# A minibinder for a Lactobacillaceae TIM-barrel protein

The target was a TIM-barrel domain-containing protein from Lactobacillaceae.

Target sequence: MHLAYATQTFKALTPYRKTVVAEAVNQGLPAQRPLFMHYPDDDGTYDIQYEYLFGRDLLVAPVYRPGKQAWSTYLPKDNWVHLWTGEHFTGGDTVEVQAPLGQMPVFYRADSAFASLFEKIGAKH

Starting binder sequence: QKKLTEKELWAKQAKEQEKEFDAFVDYFEKRAKEYAKNSSLSDDEIFILIAKEFFEAHPEFRENWTYFWILFAIALPKFVEYLAER

This is the structural model for those sequences.
């Protein structure tokens, strides 16, 4: 059952992934980006080792530390939406995110042209 | 003498990552249907087996592992958790 959702999710991301490719082609921007690339004036982004942007609009915070039960995620100042819960954050601070049952922290920018696509993906999980 | 600019390097990488990811999605879809017919395994177990099969057959894709892993965090968070313990 969840395997069908995974396939649908991979395919649903196609329009966003196409913009990521276009940015690499036209602007020389990598698909995986450090936070300071888009938030250079935010000193809090320069020490981040375990958070990355996928393109401009998705922030992914996979936790690599075994035994951790709560995950701290730094969000630069922006309008963020937690993909899985729909909760909004204005950033500029670290939030503690619970990762219930395989929900790694993923946030999208509320101002993204793809916000409706991301909202749909998160609602189906 | 064929030194790529930074822009050309990122463009080439992005195109290769997309080709490799499309190949994975096609493989995943086919194999998931086959496992669903022939196995009592859970969806998480089936996904892990399919991912292992694919990357064993395509060791060259390990250079793009981070790209796949980021996309898996969105679509298959249980697989990301499995990888994080290794």
């Amino acid at each position: 059952m969840h395997l069908a959702y995974a396939t649908q999710t991979f395919k649903a991301l196609t329009p966003y992934r196409k913009t990521v490719v276009a940015e690499a082609v036209n602007q020389g921007l990598p698909a995986q980006r450090p936070l300071f690339m888009h938030y250079p004036d935010d000193d809090g982004t320069y020490d981040i080792q375990y958070e990355y942007l996928f393109g401009r609009d998705l922030l992914v915070a996979p936790v690599y530390r075994p035994g951790k039960q709560a995950w701290s995620t730094y969000l630069p100042k922006d309008n963020w939406v937690h993909l899985w819960t729909g909760e909004h954050f204005t950033g500029g601070d670290t939030v503690e995110v619970q990762a219930p049952l395989g929900q790694m922290p993923v946030f999208y920018r509320a101002d993204s042209a793809f916000a409706s696509l991301f909202e749909k993906i998160g609602a189906k999980h | 003498q064929k030194k790529l600019t930074e822009k050309e390097l990122w463009a080439k990488q992005a195109k290769e990552q997309e080709k490799e990811f499309d190949a994975f999605v096609d493989y995943f879809e086919k194999r998931a249907k086959e496992y669903a017919k022939n196995s009592s395994l859970s969806d998480d177990e089936i996904f892990i087996l399919i991912a292992k099969e694919f990357f064993e057959a395509h060791p060259e894709f390990r250079e793009n592992w981070t790209y796949f892993w980021i996309l898996f965090a969105i679509a298959l968070p249980k697989f990301v958790e499995y990888l994080a313990e290794r």

All structures and effects on binding described here were computed, and none was measured.

## The aromatic patches at target Phe54 and Phe10

Trial 1 made I70T in helix 3 and R86Q at the binder's C terminus. The starting design had no reliable placement on the target, so neither old residue had contacts to assign. When the pair was introduced, the predicted verdict for binding was a large improvement, and this became the working design. Thr70 hydrogen-bonded to target Tyr52 and packed against target Phe54, while Gln86 made no lasting contact. Threonine offers a hydroxyl to the tyrosine and a methyl to the neighbouring ring, making it the likelier contributor, though the mutations were not separated.

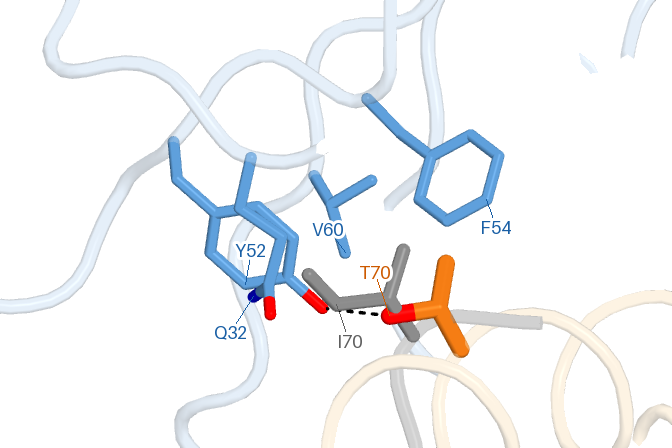
I70T with target Gln32, Tyr52, Phe54 and Val60, showing the old side chain in gray, the new one in orange and target residues in blue. These views use one predicted model apiece and draw its polar contacts as dashes; the description keeps to bonds found in a majority of the models.

Trial 2 combined K15E in helix 1 with F72N and A75N in helix 3. Lys15 had grazed target Val21 and Val25, Phe72 had rested on target Phe10, and Ala75 had sat against target Ala6, Thr9 and Phe10. Predicted engagement of the target waned, and the variant was dropped. Both asparagines kept those partners, and Asn75 added hydrogen bonds to target Ala6 and His125; Glu15 had no stable contact. The new bonds may not have repaid the cost of stripping water from amides on a largely nonpolar surface.

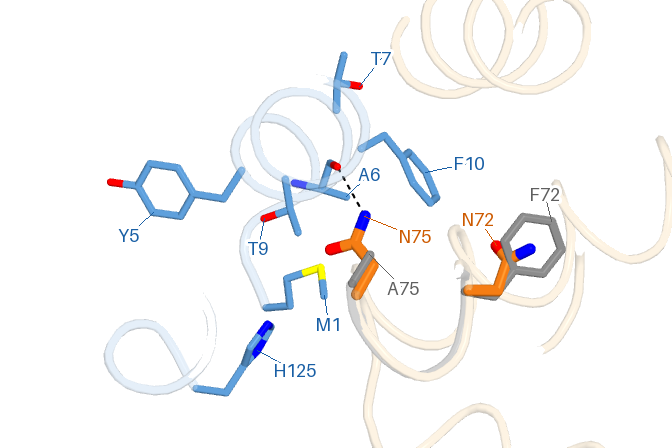
A75N and F72N beside target Ala6, Thr9, Phe10 and His125.

Trial 3 paired T66S and L71F in helix 3. Thr66 had brushed target Gln32 and Tyr52, and Leu71 had packed on target Arg17 and Phe54. Under these mutations, computed affinity moved downward, so the working design stood. Ser66 hydrogen-bonded to target Gln32, and Phe71 additionally reached target Phe10 and Leu13. Packing shifted elsewhere, with some gains, but binder Phe28, Phe47 and Trp69 lost target Leu3, Phe10 and Met104, respectively. The larger ring may have changed how the whole binder sat.

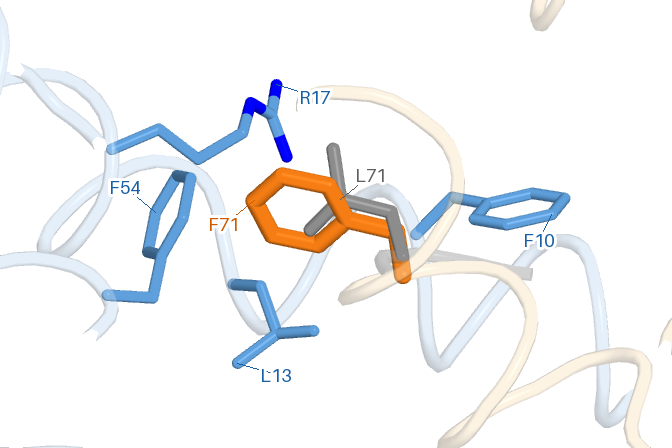
L71F among target Phe10, Leu13, Arg17 and Phe54.

## Along binder helices 1 and 3

Trial 4 introduced A11F, I74M and E81T, in helices 1, 3 and 4. The old residues had touched target Val25, Leu13 and Gly102, respectively. Against the working design, the variant was predicted to lose heavily on binding and was discarded. Phe11 stayed on target Val25, Met74 added target Leu58, and Thr81 hydrogen-bonded to the backbone of target Gly102, but binder Trp69 left target Pro62. A ring in place of a close-packed alanine could have propped the surfaces apart, although the contacts did not single out a cause.

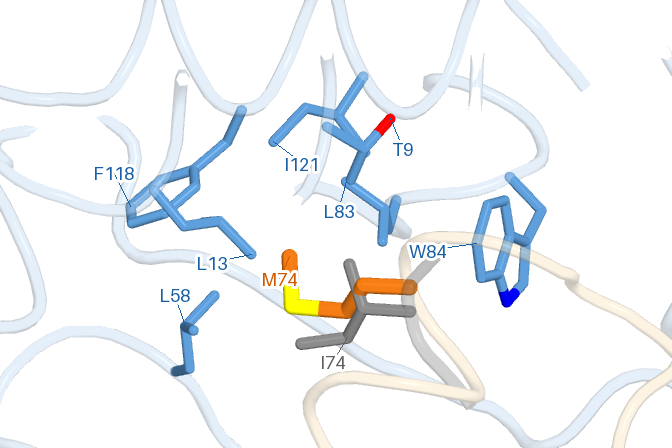
I74M with target Leu13, Leu58, Leu83 and Trp84.

Trial 5 tested D22S in helix 1 and T66K in helix 3. Asp22 had formed a salt bridge with target Arg17, while Thr66 had only skimmed target Gln32 and Tyr52. With this pair, the modelled association seemed to deteriorate sharply, and neither mutation was kept. Ser22 merely grazed target Phe10, and Lys66 found no steady partner. Helix 1 gained contacts with target Thr7 and Gln32, but its Phe21 left target Arg17, and binder Phe24 and Phe47 left target Phe10. The salt bridge plausibly helped hold that helix in register.

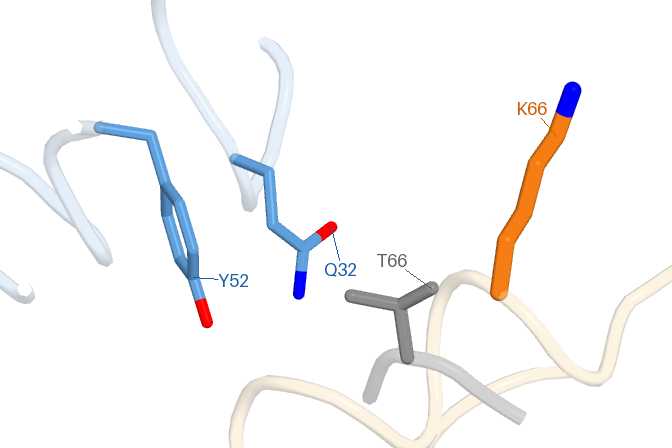
T66K near target Gln32 and Tyr52.

In trial 6 the binder was altered by E18V in helix 1 and A73T in helix 3. Glu18 had packed on target Arg17 and Val21 and formed a salt bridge with the arginine; Ala73 had lain against target Met104. The predicted grip was greatly loosened, and the variant was rejected. It could no longer be placed reliably, leaving no new contacts to inspect. Either the lost charge or the crowding from β-branched residues, which also suit helices poorly, might have been responsible.

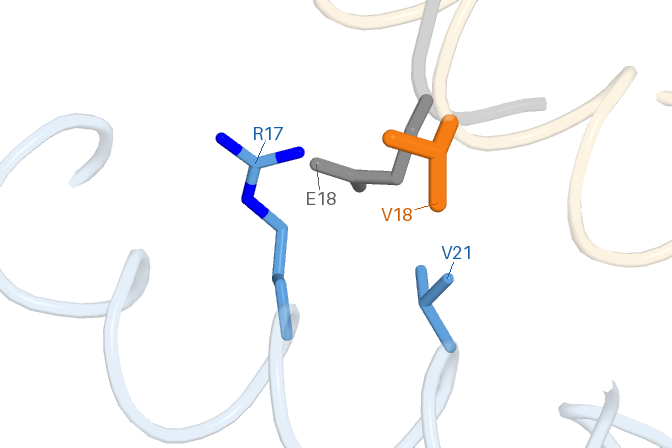
E18V with target Arg17 and Val21.

Trial 7 brought together W10Y and A32S, toward opposite ends of helix 1, and T66S. Trp10 had covered target Gly28 and Pro30, Ala32 had just reached target Leu3, and Thr66 had lightly touched target Gln32 and Tyr52. Once these were introduced, the computed verdict was improved binding, and all three entered the working design. Tyr10 kept the tryptophan's partners, Ser32 packed on target Leu3, and Ser66 hydrogen-bonded to target Gln32. Binder Val25 and Phe28 also gained target Lys11 and Thr7, suggesting a better-seated helix 1. Since T66S was acceptable here, L71F became the stronger suspect in trial 3.

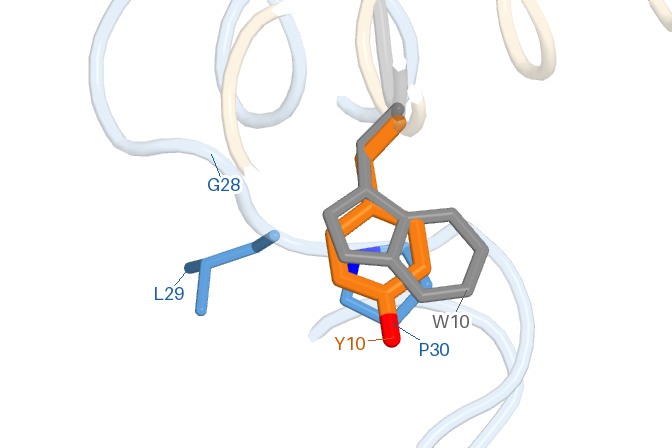
W10Y beside target Gly28, Leu29 and Pro30.

## The end of binder helix 3 and the adjoining loop

Trial 8 combined F21M in helix 1 with L71F. Phe21 had packed on target Phe10 and Arg17, and Leu71 on target Arg17 and Phe54. Modelled engagement of the target waned markedly, leaving the working design unchanged. Met21 retained its partners and Phe71 added target Phe10 and Leu13. However, binder Asp22 lost its salt bridge to target Arg17, and binder Phe28 came off target Leu3 and Phe10. The local gain apparently came at the expense of helix 1.

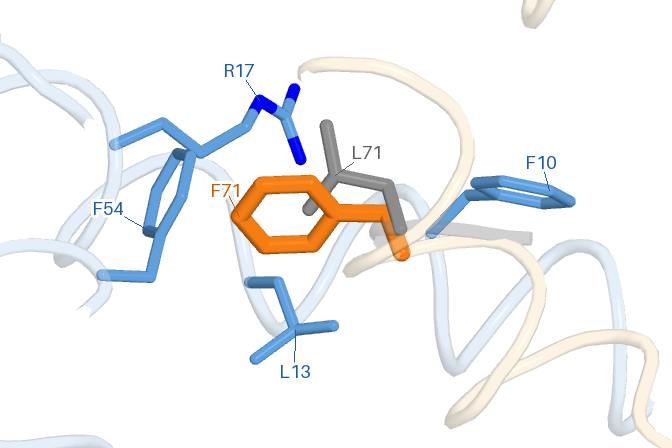
L71F with target Phe10, Leu13, Arg17 and Phe54.

Trial 9 made Y67N and L71Y in helix 3 and K78Y in the following loop. Tyr67 had lain on target Ala31 and Phe54, Leu71 had met target Arg17 and Phe54, and Lys78 had brushed target Leu101 and Gly102. Under these mutations, expected affinity fell steeply, and none was retained. No dependable binding arrangement emerged. Removing one ring from target Phe54 while pushing another in beside it may have spoiled the fit there.

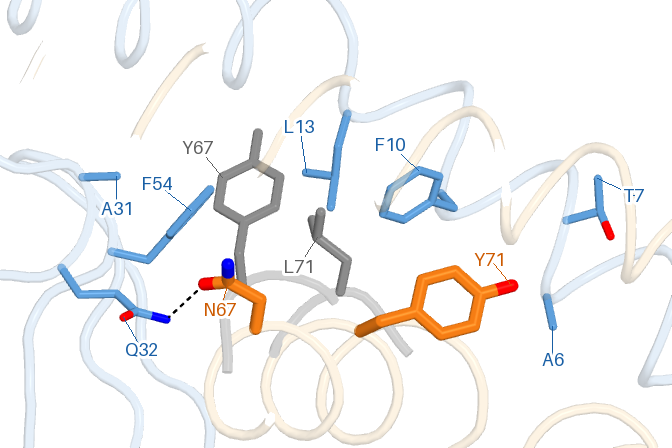
L71Y and Y67N with target Phe10, Leu13, Ala31 and Phe54.

Trial 10 joined F72D to the loop mutations L76I and K78F. Phe72 had contacted target Phe10, Leu76 had packed on target Met1 and Ala6, and Lys78 had skirted target Leu101 and Gly102. Against the working design, this variant lost by a wide margin in predicted binding and was set aside. Its position on the target was uncertain. A carboxylate facing the nonpolar ring of target Phe10 was the most obvious liability, though the loop changes could also have mattered.

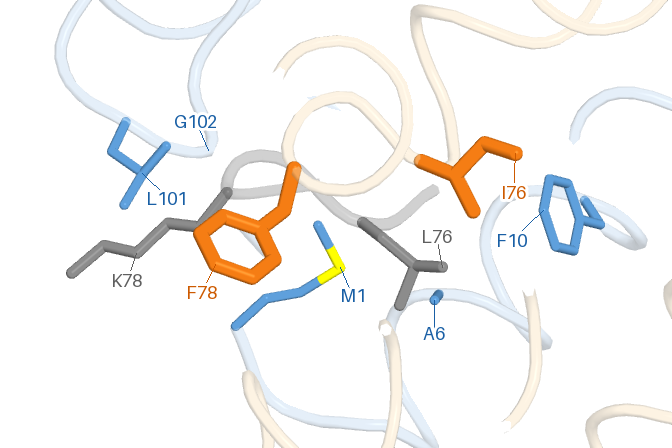
L76I and K78F with target Met1, Ala6, Leu101 and Gly102.

Trial 11 tried F21Y, F72V and, in helix 4, V80Q. Both phenylalanines had packed on target Phe10, Phe21 also on target Arg17, and Val80 on target Met104. With these mutations, the computed association seemed to deteriorate badly, so they were dropped. Tyr21 and Gln80 kept the old packing and hydrogen-bonded to the target backbone at Phe10 and Val63, respectively. Val72 scarcely reached target Phe10, and binder Val25 lost target Lys11. Extra hydrogen bonds apparently could not make up for the thinner packing.

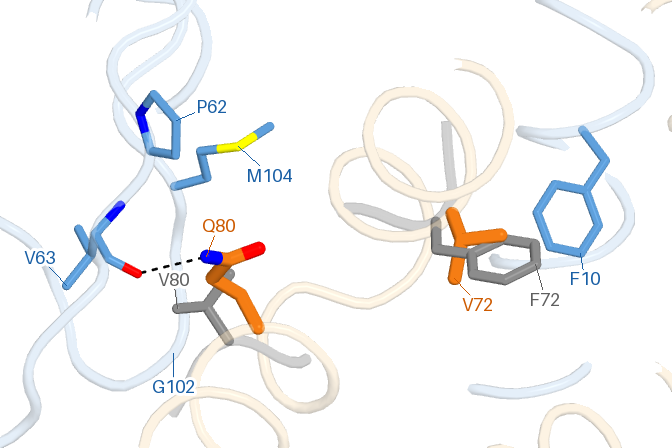
V80Q and F72V with target Phe10, Val63 and Met104.

In trial 12 the binder received F72A and K78P, replacing the ring on target Phe10 and the lysine that grazed target Leu101 and Gly102. Its modelled grip was thereby much loosened, and the working design stood. Ala72 hardly met target Phe10, and Pro78 only brushed target Leu101. Binder Asp43 and Ile74 gained target Leu3 and Leu13, while binder Val25 again lost target Lys11. Uncovering target Phe10 was a likely cause, although proline may also have constrained the loop.

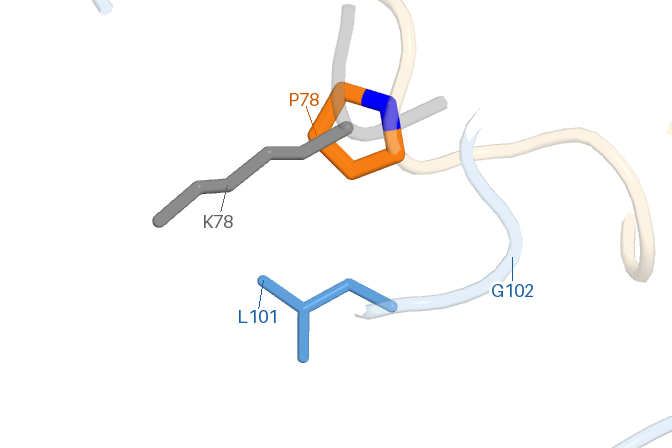
K78P near target Leu101 and Gly102.

Trial 13 paired L76F in the loop with E81K in helix 4. Leu76 had rested on target Met1 and Ala6, and Glu81 on target Leu101. When both were introduced, the predicted verdict was better binding, and they were carried forward. Phe76 only grazed target His2, whereas Lys81 packed on target Gly102, and binder Val80 and Ala84 gained target Tyr64. Binder Glu18 gave up its packing and salt bridge with target Arg17, so that pairing appeared dispensable. The benefit may have come from helix 4 settling onto the tyrosine.

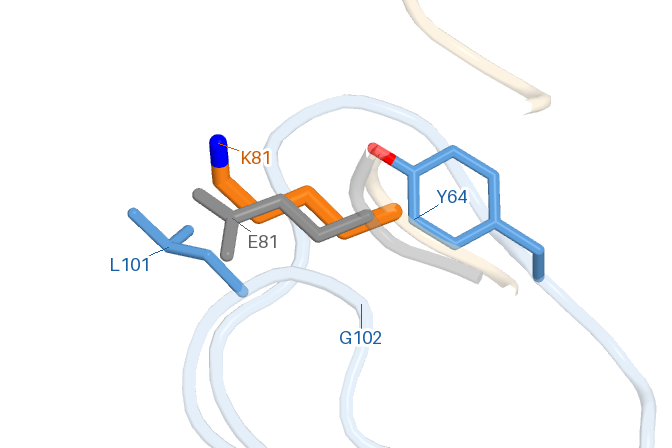
E81K with target Tyr64, Leu101 and Gly102.

## The surface around target Arg17

Trial 14 applied F21M and L71F to this new working design, in which Phe21 still touched target Phe10 and Arg17, and Leu71 target Arg17 and Phe54. Predicted engagement waned strongly, and the pair was rejected. Met21 kept its partners, Phe71 added target Phe10 and Leu13, and binder Glu18 recovered its salt bridge, while binder Pro77 lost target Gln103. The contacts alone did not explain so large a drop.

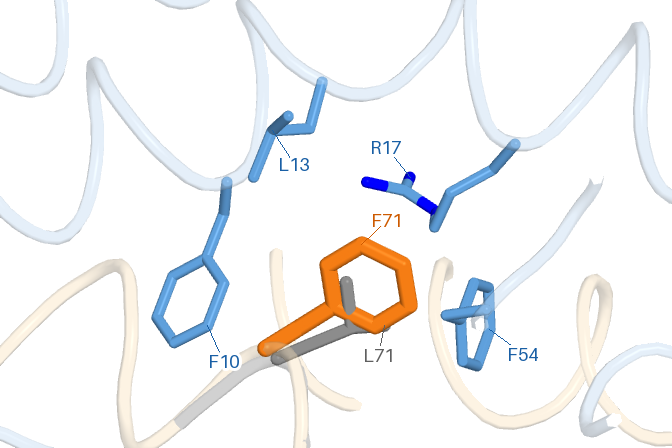
L71F beside target Phe10, Leu13, Arg17 and Phe54.

Trial 15 repeated F21M and L71F around target Arg17 and added V80S, at a valine that had packed on target Tyr64 and Met104. Under the three mutations, modelled affinity moved downward, and they were not kept. Met21 and Phe71 made the same contacts as in trial 14, while Ser80 exchanged the valine's packing for a hydrogen bond to the backbone of target Gly102. The loss was milder than with the pair alone, perhaps because a smaller residue let the altered binder settle.

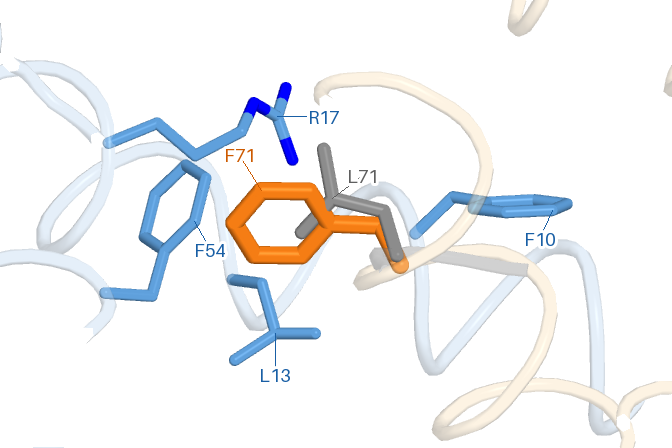
L71F surrounded by target Phe10, Leu13, Arg17 and Phe54.

Trial 16 combined L71F and F72A, effectively moving a ring one position along helix 3. Leu71 had lain against target Arg17 and Phe54, and Phe72 against target Phe10. Compared with the working design, the variant was expected to lose heavily on binding and was discarded. Phe71 reached target Phe10 and Leu13, but Ala72 made only glancing contact, and binder Pro77 and Val80 left target Trp84 and Tyr64. A ring arriving from position 71 seemed unable to substitute for one at 72.

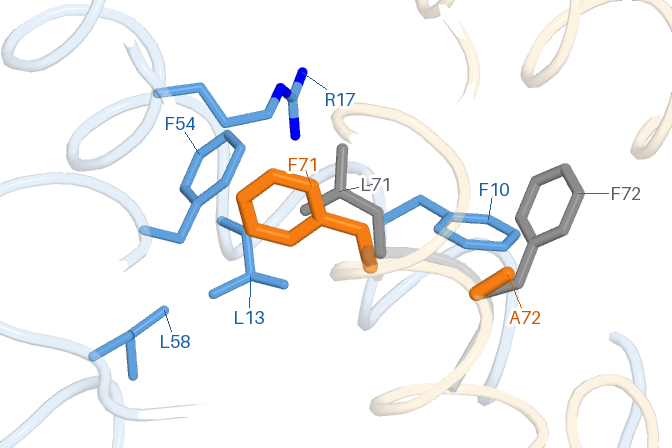
L71F and F72A with target Phe10, Leu13, Arg17, Phe54 and Leu58.

## Target Lys11, Tyr52 and the Gly102 loop

Trial 17 made E29Q in helix 1 and T70F in helix 3. Glu29 had packed on target Thr7 and formed a salt bridge with target Lys11; Thr70 had touched target Tyr52 and Phe54, hydrogen-bonding to the former. With this pair, the predicted association seemed to deteriorate, and the working design remained. Gln29 stayed on target Thr7 but replaced the salt bridge with a hydrogen bond. Phe70 spread over target Phe54, Leu58, Val60 and Met104 and lost target Tyr52. Broader hydrophobic contact apparently did not compensate for the polar interactions given up.

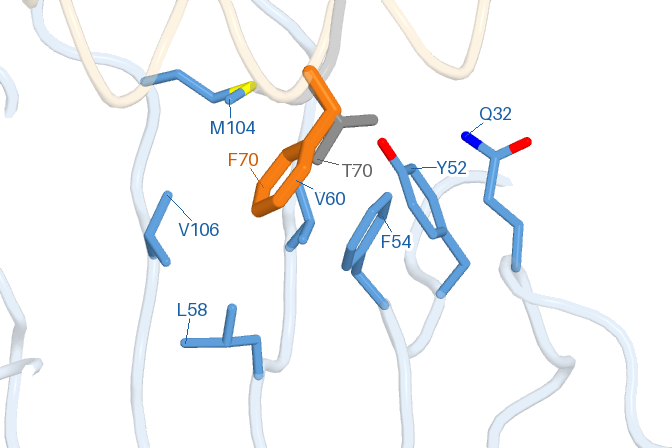
T70F with target Tyr52, Phe54, Leu58, Val60 and Met104.

In trial 18 the binder was changed by E29Y and K81Q. Glu29 had engaged target Thr7 and Lys11, and Lys81 had lain on target Gly102. The computed grip was loosened, and neither mutation was adopted. Tyr29 only skimmed target Thr7, while Gln81 packed on target Tyr64 and Gly102. Target Lys11 lost both its salt bridge and its contact with binder Val25. Together with trial 17, this suggested a preference for an acid at binder position 29.

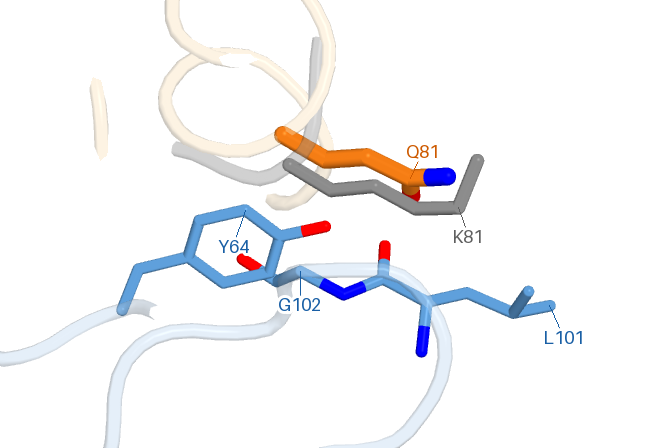
K81Q near target Tyr64, Leu101 and Gly102.

Trial 19 combined F21M and L71F with K81A. Phe21 had contacted target Phe10 and Arg17, Leu71 target Arg17 and Phe54, and Lys81 target Gly102. When these were introduced, the predicted verdict was a large impairment of binding, and the variant was dropped. Met21 only brushed target Arg17, Phe71 again added target Phe10 and Leu13, and Ala81 packed on target Leu101. Target Arg17 regained its salt bridge with binder Glu18 but lost the one with binder Asp22. As in trial 8, helix 1 may have been displaced.

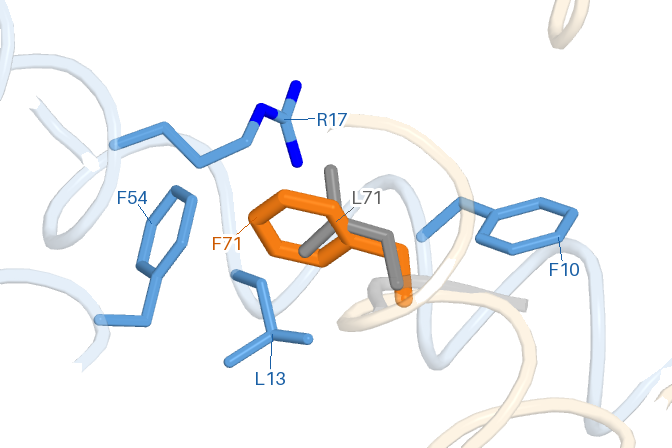
L71F against target Phe10, Leu13, Arg17 and Phe54.

## The whole interface

The best design was that of trial 13, carrying W10Y, A32S, T66S, I70T, L76F, E81K and R86Q. It was predicted to bind far better than the start, with a confidently modelled interface.

Final binder sequence: QKKLTEKELYAKQAKEQEKEFDAFVDYFEKRSKEYAKNSSLSDDEIFILIAKEFFEAHPEFRENWSYFWTLFAIAFPKFVKYLAEQ

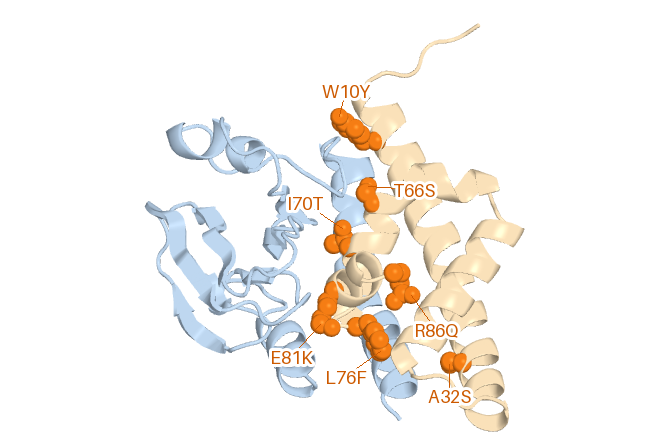
The final complex, with the target in pale blue, the binder in pale orange and side chains that differ from the start as orange spheres.

The predictions favored a nonpolar enclosure for target Phe10, built from binder Phe21, Phe24, Val25, Phe28, Phe47, Phe72 and the small Ala75. Beside it, binder Tyr67, Thr70 and Leu71 covered target Phe54. The favored polar groups were small hydroxyl side chains at binder positions 66 and 70, for target Gln32 and Tyr52, and acids at 22 and 29, for target Arg17 and Lys11. Further out, binder Trp69, Ala73 and Val80 packed on target Met104, helix 4 rested on target Tyr64, and binder Tyr10 lay over the target loop from Gly28 to Pro30.

The predictions disfavored variants with an aromatic ring at binder position 70 or 71, a smaller or polar residue at 72, a replacement for Phe21, or no acid at 22 or 29. These mutations always came with others, so each preference remained an inference. Added contacts often accompanied weaker predicted binding, and the favored designs extended the interface while preserving the packing around target Phe10 and Phe54.